# Substitutions in a minibinder against BTN85_1708

The target was the archaeal DNA-binding protein BTN85_1708.

Target sequence: MSEDELDDIRKEKLEELKKKQQDQEELQKQKEKQEAQKKKMLKQVLTPKARERLSNLRVARPQFVESIEKQLILIAQKGQVNGKIDDDQLKTILKKAQGSGNEFNIKRR

Starting binder sequence: SKLERYRRALEAVEEEIRYQKRILKRVADEAEKVKNIDGELYDALLKLIYEIVDIISGLLDVRRELERKIREELGE

The two are predicted to dock like this:
């Protein structure tokens, strides 16, 4: 194998690694934007105390909390919430979602 | 001093919060181990998880009240 062939292989490998790094950086930036938007929407729907409860519950039940967050965001996007969900309302939502499996209803105050 | 007592109480509350979060993680790990093995034990561990989350919520209320009292002592 000639020196020129080795140099070509090295250049192709370097370009491949640069592209993988750029793809990972772009994916990370998109994920950060999505998380920031999710946090912004949850702040519009939940009081600070309700957000604290959900954050602490996430430690023990991350997939359950993610499902609840997705449903709350959908409700906020549809304009179906006339104010913020407080900690007592969140506790009721969590109990119903736990007991019924996949369904919950948000009752407004 | 009153300020020094509030600060020591704040440190104690924060230590208790950290302890409760460690317990929460251990209970969560145990619940995952039995999730598909023992449904009654799993349900009991879930109840305990929610109780620990309630305890942490109450401790955070106490922490906020202590922080408010410290601000008052500092003239805010």
């Amino acid at each position: 194998m000639s020196e020129d062939e080795l140099d070509d292989i090295r250049k192709e490998k370097l370009e491949e690694l640069k592209k993988k790094q750029q793809d990972q950086e772009e994916l990370q930036k998109q994920k950060e934007k999505q998380e920031a938007q999710k946090k912004k929407m949850l702040k519009q729907v939940l009081t600070p105390k309700a957000r604290e409860r959900l954050s602490n519950l996430r430690v023990a039940r991350p997939q359950f909390v993610e499902s609840i967050e997705k449903q709350l965001i959908l409700i906020a996007q549809k304009g179906q919430v006339n104010g913020k969900i407080d900690d007592d309302q969140l506790k009721t939502i969590l109990k119903k979602a736990q007991g019924s499996g996949n369904e919950f209803n948000i009752k407004r105050r | 001093s009153k300020l020094e007592r509030y600060r020591r109480a704040l440190e104690a509350v924060e230590e208790e919060i950290r302890y409760q979060k460690r317990i929460l993680k251990r209970v969560a790990d145990e619940a995952e181990k039995v999730k598909n093995i023992d449904g009654e034990l799993y349900d009991a561990l879930l109840k305990l998880i929610y109780e620990i989350v309630d305890i942490i919520s109450g401790l955070l209320d106490v922490r906020r009240e202590l922080e408010r009292k410290i601000r008052e002592e500092l003239g805010e």

All structures and changes in binding described here were computed by a model, and none was measured.

## Step 1: Val53Trp/Asp61Glu

Val53Trp/Asp61Glu ranked far worse than the starting sequence. In binder helix 2, Val53 had rested against target Leu57, and Asp61 had formed a salt bridge with target Lys49. The variant could not be placed reliably on the target. Crowding by tryptophan was a plausible cause, although the longer glutamate may also have contributed.

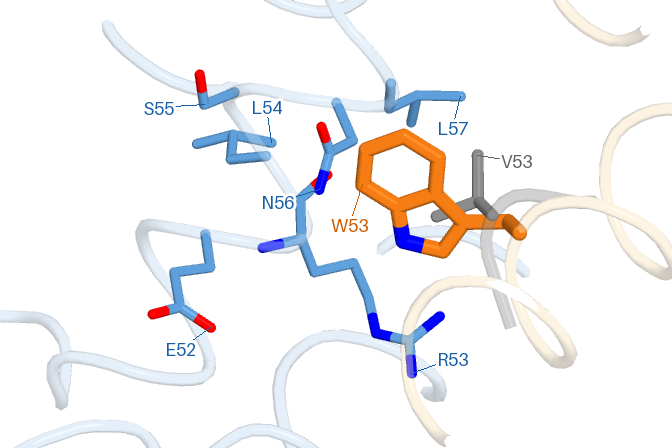
Val53Trp laid onto the parent pose near target Arg53, Asn56 and Leu57, with the old side chain gray, the new one orange and target residues blue. In every panel, a dashed line is a polar contact in that particular model; the text goes by what most predictions agree on, which may be fewer bonds.

## Step 2: Ala12Ile

Ala12Ile was predicted to be helpful and entered the parent sequence. Neither side chain at this helix 1 position made steady contact with the target, so the contacts did not explain the gain.

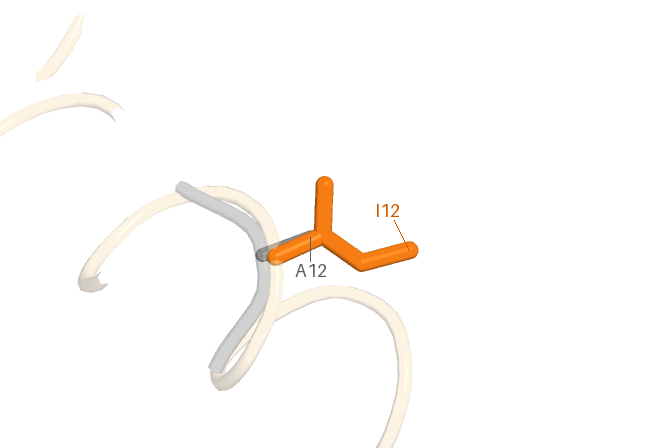
Ala12Ile, with no target residue close enough to be drawn.

## Step 3: Leu24Tyr

Predicted affinity was much lower with Leu24Tyr. Leu24, in binder helix 1, had lain against target Val59 and Ala60, and its replacement left the binding mode uncertain. This small nonpolar patch probably suited leucine better than a larger ring with a polar tip.

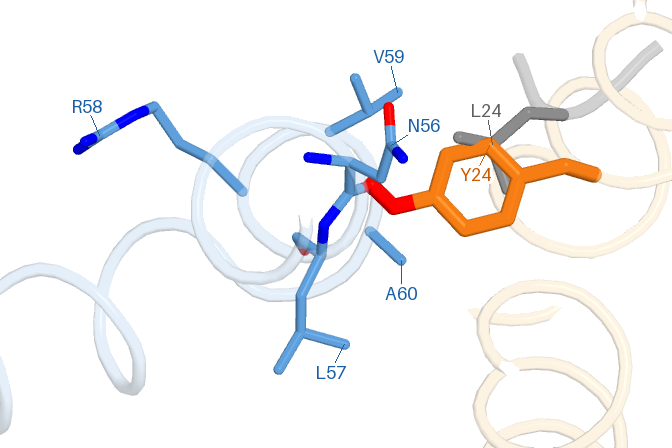
Leu24Tyr beside target Asn56, Val59 and Ala60.

## Step 4: Ser57Asn

Ser57Asn was far inferior by the score. Ser57, in binder helix 2, had hydrogen-bonded to target Lys49, partly through backbone atoms, whereas the variant yielded no dependable complex. Asparagine can also form hydrogen bonds, but may have been unable to reproduce serine's geometry.

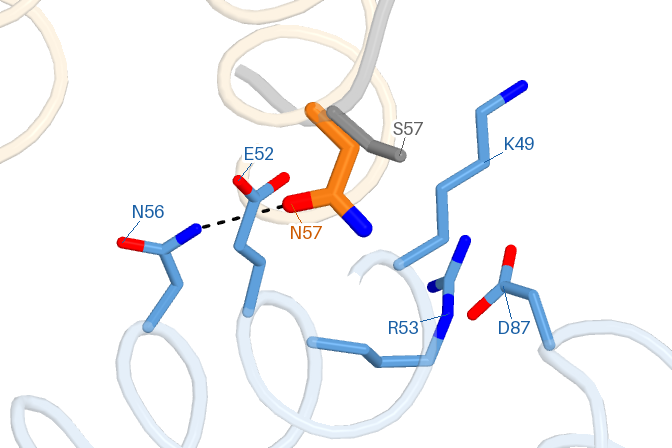
Ser57Asn with target Lys49, Glu52 and Arg53.

## Step 5: Asp61Trp

The Asp61Trp variant was expected to be a much weaker binder. Tryptophan gave up the salt bridge to target Lys49 and found no lasting contact. The binder shifted, and its Ser57 also lost hydrogen bonding to that lysine. These losses apparently outweighed any relief from like charges, which had lain close between binder Asp61 and target Glu52 and between binder Arg64 and target Lys49.

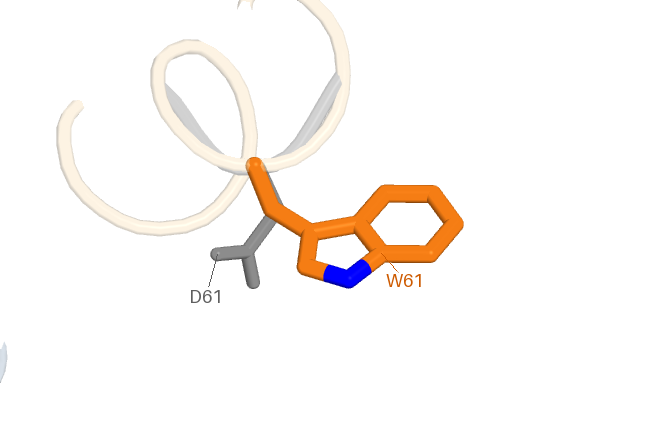
Asp61Trp, with the old binder laid onto the new pose and no target residue near enough to show.

## Step 6: Ala28Gly

Ala28Gly ranked better and was carried forward. Alanine in binder helix 1 had sat against target Ala60, which glycine only grazed. New packing appeared from binder Lys25 to target Val59, binder Leu46 to target Gln98, and binder Ile49 to target Arg61, although the backbone hydrogen bond between binder Ser57 and target Lys49 disappeared. Glycine usually costs helix stability, but removing the methyl group may have let neighboring side chains settle closer to the target.

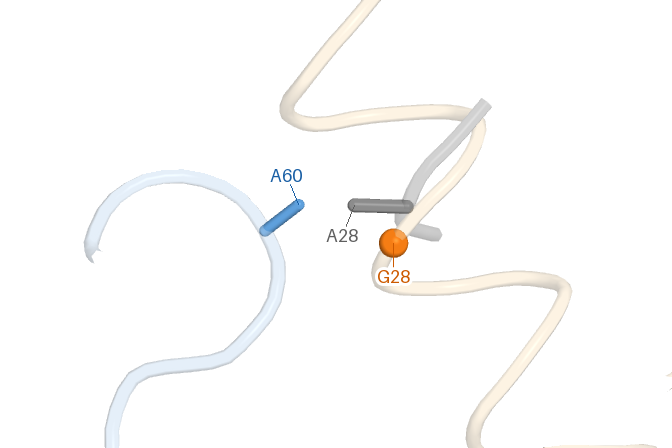
Ala28Gly opposite target Ala60.

## Step 7: Gly28Phe

Gly28Phe was predicted to be very harmful. Glycine's light touch on target Ala60 gave way to a complex that could not be modelled with confidence. The result suggested that there was too little room here for an aromatic ring.

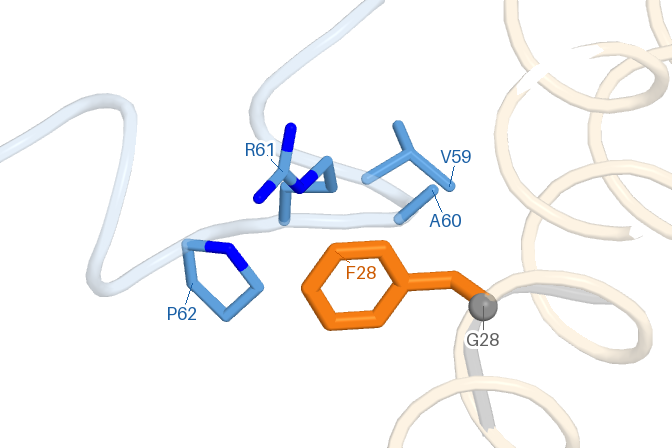
Gly28Phe laid onto the parent pose near target Val59, Ala60, Arg61 and Pro62.

## Step 8: Glu30Arg/Leu60Gln

Predicted affinity was higher with Glu30Arg/Leu60Gln, and both substitutions joined the parent sequence. In binder helix 2, Gln60 kept leucine's packing against target Glu52 and added a hydrogen bond to target Asn56. Binder Ser57 also regained its backbone hydrogen bond to target Lys49. Position 30, in binder helix 1, had no persistent target contact before or after. The glutamine amide plausibly suited its polar surroundings, but neither substitution was tested alone.

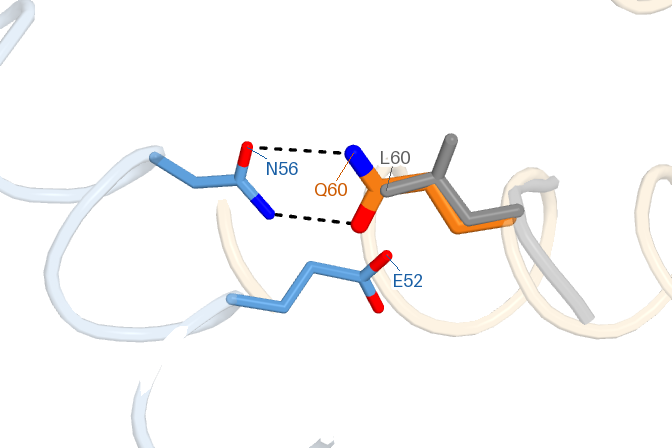
Leu60Gln with target Glu52 and Asn56.

## Step 9: Tyr50Trp

Tyr50Trp ranked about level with the parent sequence and was not kept. Tyr50, in binder helix 2, had packed against target Leu57, Leu94 and Gln98 and hydrogen-bonded to target Arg61 and Gln98. Tryptophan retained the Leu94 and Gln98 contacts and reached target Lys95, but lost the others.

Elsewhere, binder Asp54 parted from target Lys91 and binder Ile56 from target Asn56, and binder Ser57 lost its backbone hydrogen bond. The broader ring may have compensated for these losses.

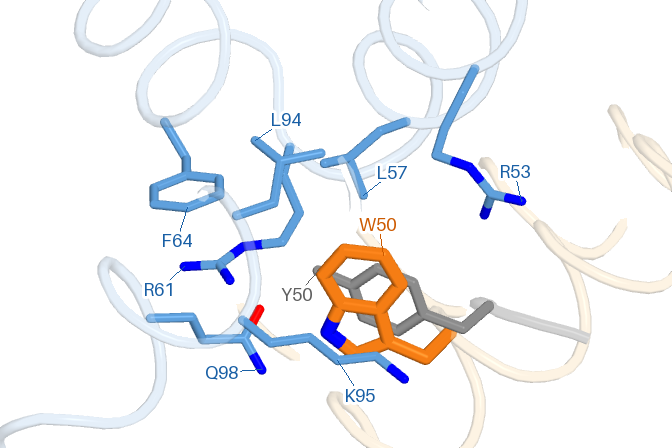
Tyr50Trp among target Leu57, Arg61, Leu94, Lys95 and Gln98.

## Step 10: Lys25Phe/Ile49Trp

By the score, Lys25Phe/Ile49Trp was far inferior. Lys25 in binder helix 1 had leaned on target Val59, and Ile49 in binder helix 2 on target Ala60 and Arg61. No trustworthy arrangement emerged for the variant. The aromatic rings may have overfilled this closely fitted region, though their separate effects were unresolved.

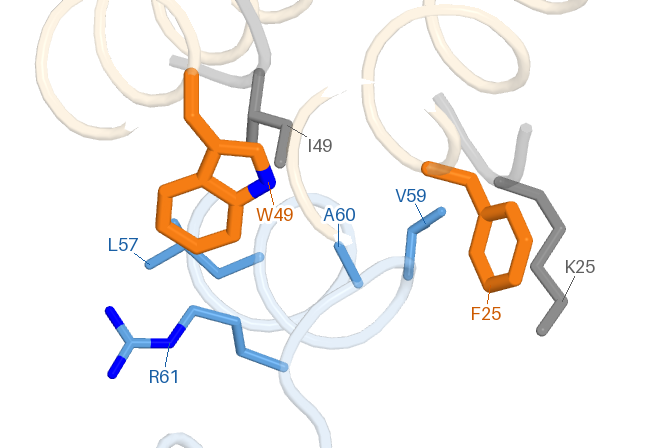
Lys25Phe/Ile49Trp near target Leu57, Val59, Ala60 and Arg61.

## Step 11: Ile49Asp/Gln60Leu

Ile49Asp/Gln60Leu ranked far worse, and its position on the target was uncertain. Aspartate put a charge where isoleucine had covered target Ala60 and Arg61, while leucine removed the amide that had bonded to target Asn56. Earlier parent sequences had accommodated Leu60, making the loss of nonpolar packing at binder position 49 the likelier main cause.

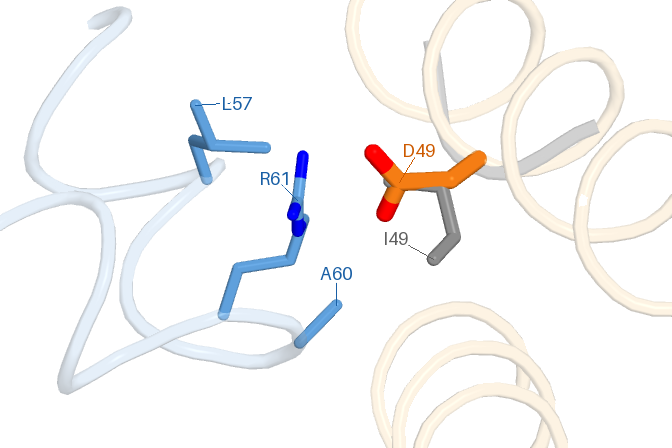
Ile49Asp laid onto the parent pose beside target Leu57, Ala60 and Arg61.

## Step 12: Gly28Glu/Asp54His

Gly28Glu/Asp54His was expected to give a much weaker binder. Glutamate added bulk and charge opposite target Ala60. In binder helix 2, histidine replaced an aspartate that had formed salt bridges with target Arg53 and Lys91. Either substitution could have been damaging, and the predicted complex was too uncertain to distinguish them.

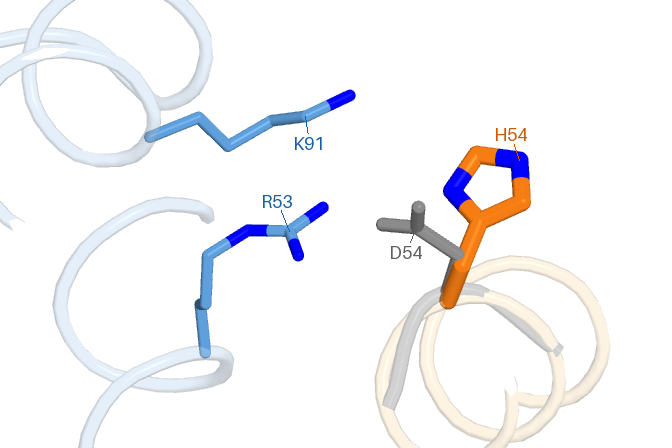
Asp54His laid onto the parent pose with target Arg53 and Lys91.

## Step 13: Arg64Phe

Arg64Phe was predicted to be harmless but offered no advantage, so the parent sequence stayed unchanged. Arg64, in binder helix 2, had formed a salt bridge with target Glu52 while lying near the like charge of target Lys49. Phenylalanine made no steady contact. Losing the attraction and the repulsion together may have left little net effect.

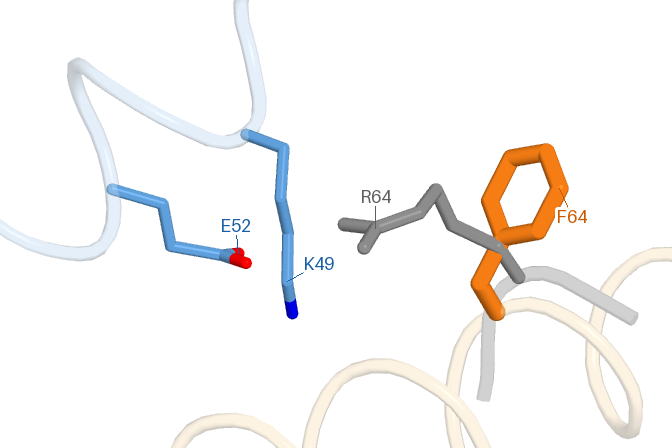
Arg64Phe with target Lys49 and Glu52.

## Step 14: Asp54Tyr

Asp54Tyr lowered the predicted affinity. The salt bridges to target Arg53 and Lys91 vanished, tyrosine found no regular partner, and binder Ser57 lost its backbone hydrogen bond to target Lys49. A neutral ring appeared to be a poor replacement for a carboxylate facing this basic patch.

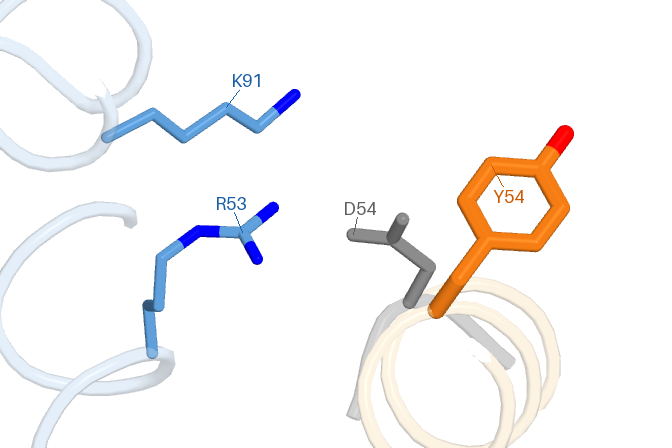
Asp54Tyr near target Arg53 and Lys91.

## Step 15: Asp54Arg

Asp54Arg ranked worse than the parent sequence. Arginine did not engage the target, and the same salt bridges and backbone hydrogen bond were lost as with tyrosine. Because neutral and positive replacements both fell short, the missing negative charge was the simplest explanation.

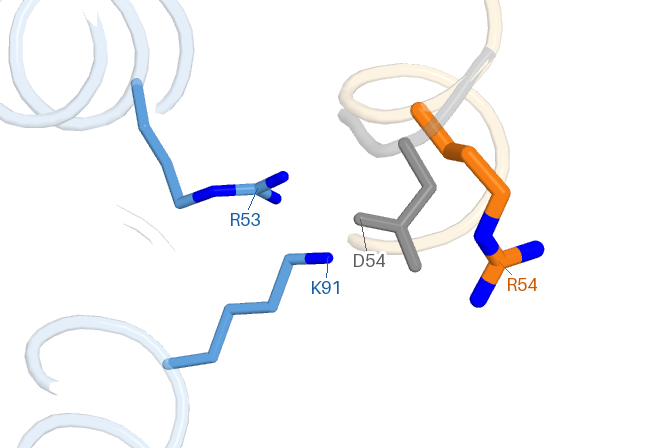
Asp54Arg near target Arg53 and Lys91.

## Step 16: Leu24Lys/Leu46Tyr

With Leu24Lys/Leu46Tyr, predicted affinity was far lower and no binding mode was well supported. Lysine brought a charge to the nonpolar patch of target Val59 and Ala60. Tyrosine enlarged a side chain in binder helix 2 that had fitted against target Arg61 and Gln98. The earlier Leu24Tyr result pointed to position 24 as sensitive, but did not exclude harm from Leu46Tyr.

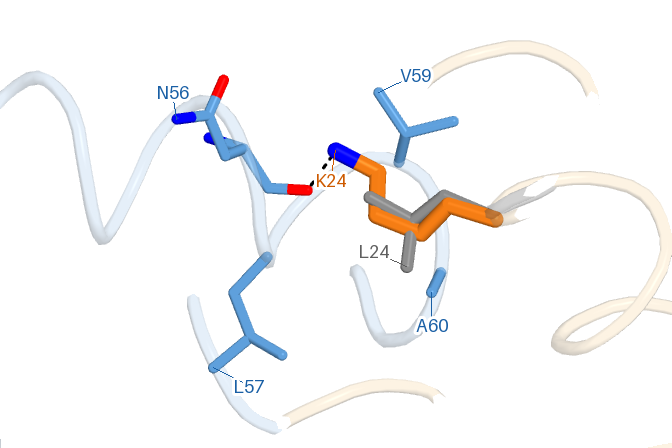
Leu24Lys beside target Asn56, Leu57, Val59 and Ala60.

## Step 17: Leu46Ile/Ile56Glu

Leu46Ile/Ile56Glu was inferior by the score. Both helix 2 positions kept their packing partners, binder Ile46 with target Arg61 and Gln98, and binder Glu56 with target Asn56. However, binder Gln60 no longer hydrogen-bonded to that asparagine. The new carboxylate may have disturbed this bond, although altered branching at position 46 could also have mattered.

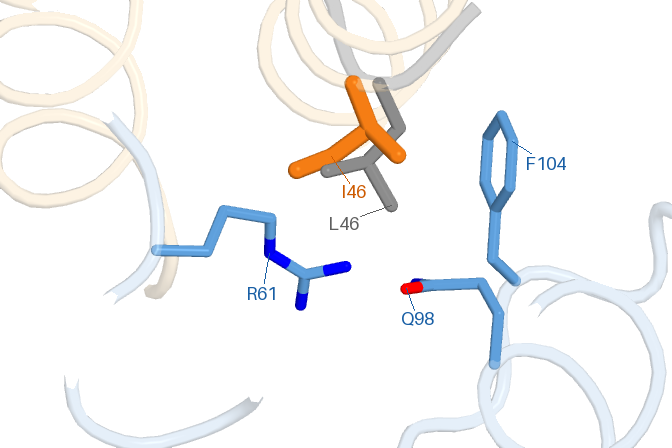
Leu46Ile with target Arg61, Gln98 and Phe104.

## Step 18: Lys21Trp

Lys21Trp left predicted affinity about the same and was not adopted. Lys21, in binder helix 1, had only brushed target Asn56 and Val59, whereas tryptophan hydrogen-bonded to the asparagine. That bond seemingly added little at this marginal position.

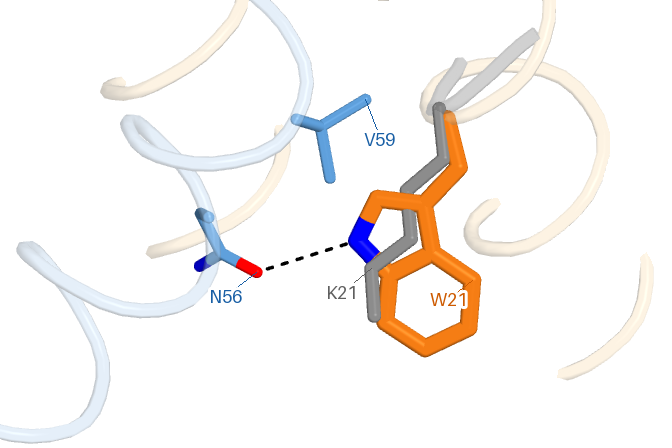
Lys21Trp beside target Asn56 and Val59.

## Step 19: Ser57Tyr/Gln60Glu

Ser57Tyr/Gln60Glu was predicted to be harmful. Tyrosine exchanged serine's hydrogen bonding for packing against target Lys49, Arg53 and Asp87. Binder Glu60 kept glutamine's contacts but placed a negative charge beside target Glu52. Binder Asp54 also lost its salt bridge to target Lys91, and binder Ile56 its packing against target Asn56. Lost polar contacts and added repulsion were both plausible causes, and the substitutions were not separated.

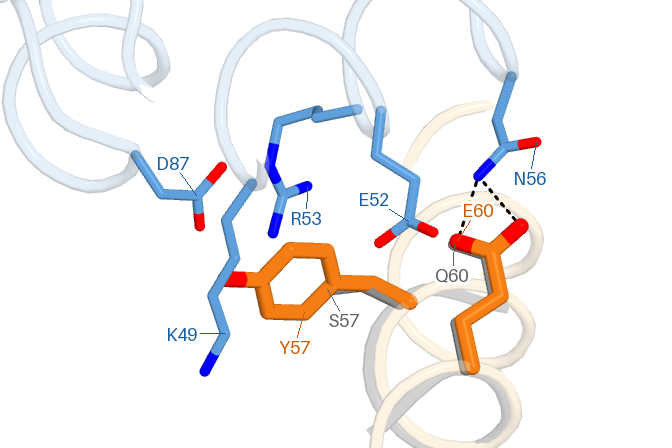
Ser57Tyr/Gln60Glu among target Lys49, Glu52, Arg53, Asn56 and Asp87.

## Ala12Ile/Ala28Gly/Glu30Arg/Leu60Gln

The best design in the series was the parent sequence established in step 8. It carried Ala12Ile/Ala28Gly/Glu30Arg/Leu60Gln, ranked far better than the starting sequence and had a confidently predicted interface.

Final binder sequence: SKLERYRRALEIVEEEIRYQKRILKRVGDRAEKVKNIDGELYDALLKLIYEIVDIISGLQDVRRELERKIREELGE

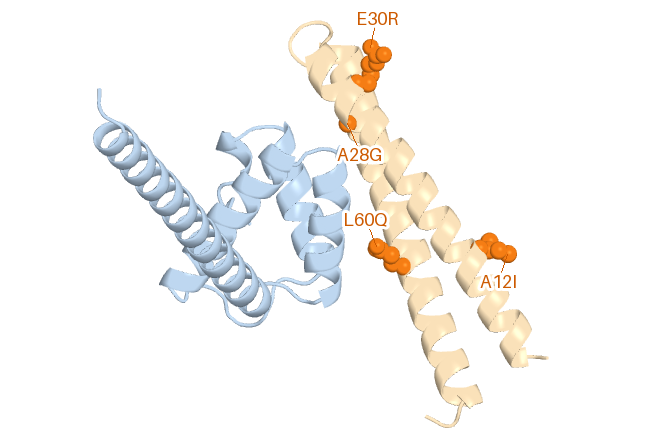
The whole final complex, with the target pale blue, the binder pale orange and side chains that differ from the start as orange spheres.

## What the predictions favored

Around target Leu57, Val59, Ala60 and the loop residue Arg61, the predictions favored aliphatic side chains of moderate size: binder Leu24, Leu46, Ile49 and Val53. Glycine did best at binder position 28, opposite target Ala60. Variants that put aromatic bulk or charge at these positions ranked far worse, although only Leu24Tyr and Gly28Phe were tested singly. Binder position 50, reaching toward target Leu94 and Gln98, accepted either tyrosine or tryptophan.

Along the polar part of the site, the predictions favored acidic residues facing the target's basic ones: binder Asp54 against target Arg53 and Lys91, and binder Asp61 against target Lys49. They also favored binder Ser57 for hydrogen bonding to that lysine and, on evidence from paired substitutions only, a neutral amide at binder position 60 beside target Glu52 and Asn56. Binder positions 21 and 64 tolerated aromatic replacements without benefit. The changes to avoid were those that crowded or charged the nonpolar patch, removed the acids at binder positions 54 and 61, or replaced binder Ser57.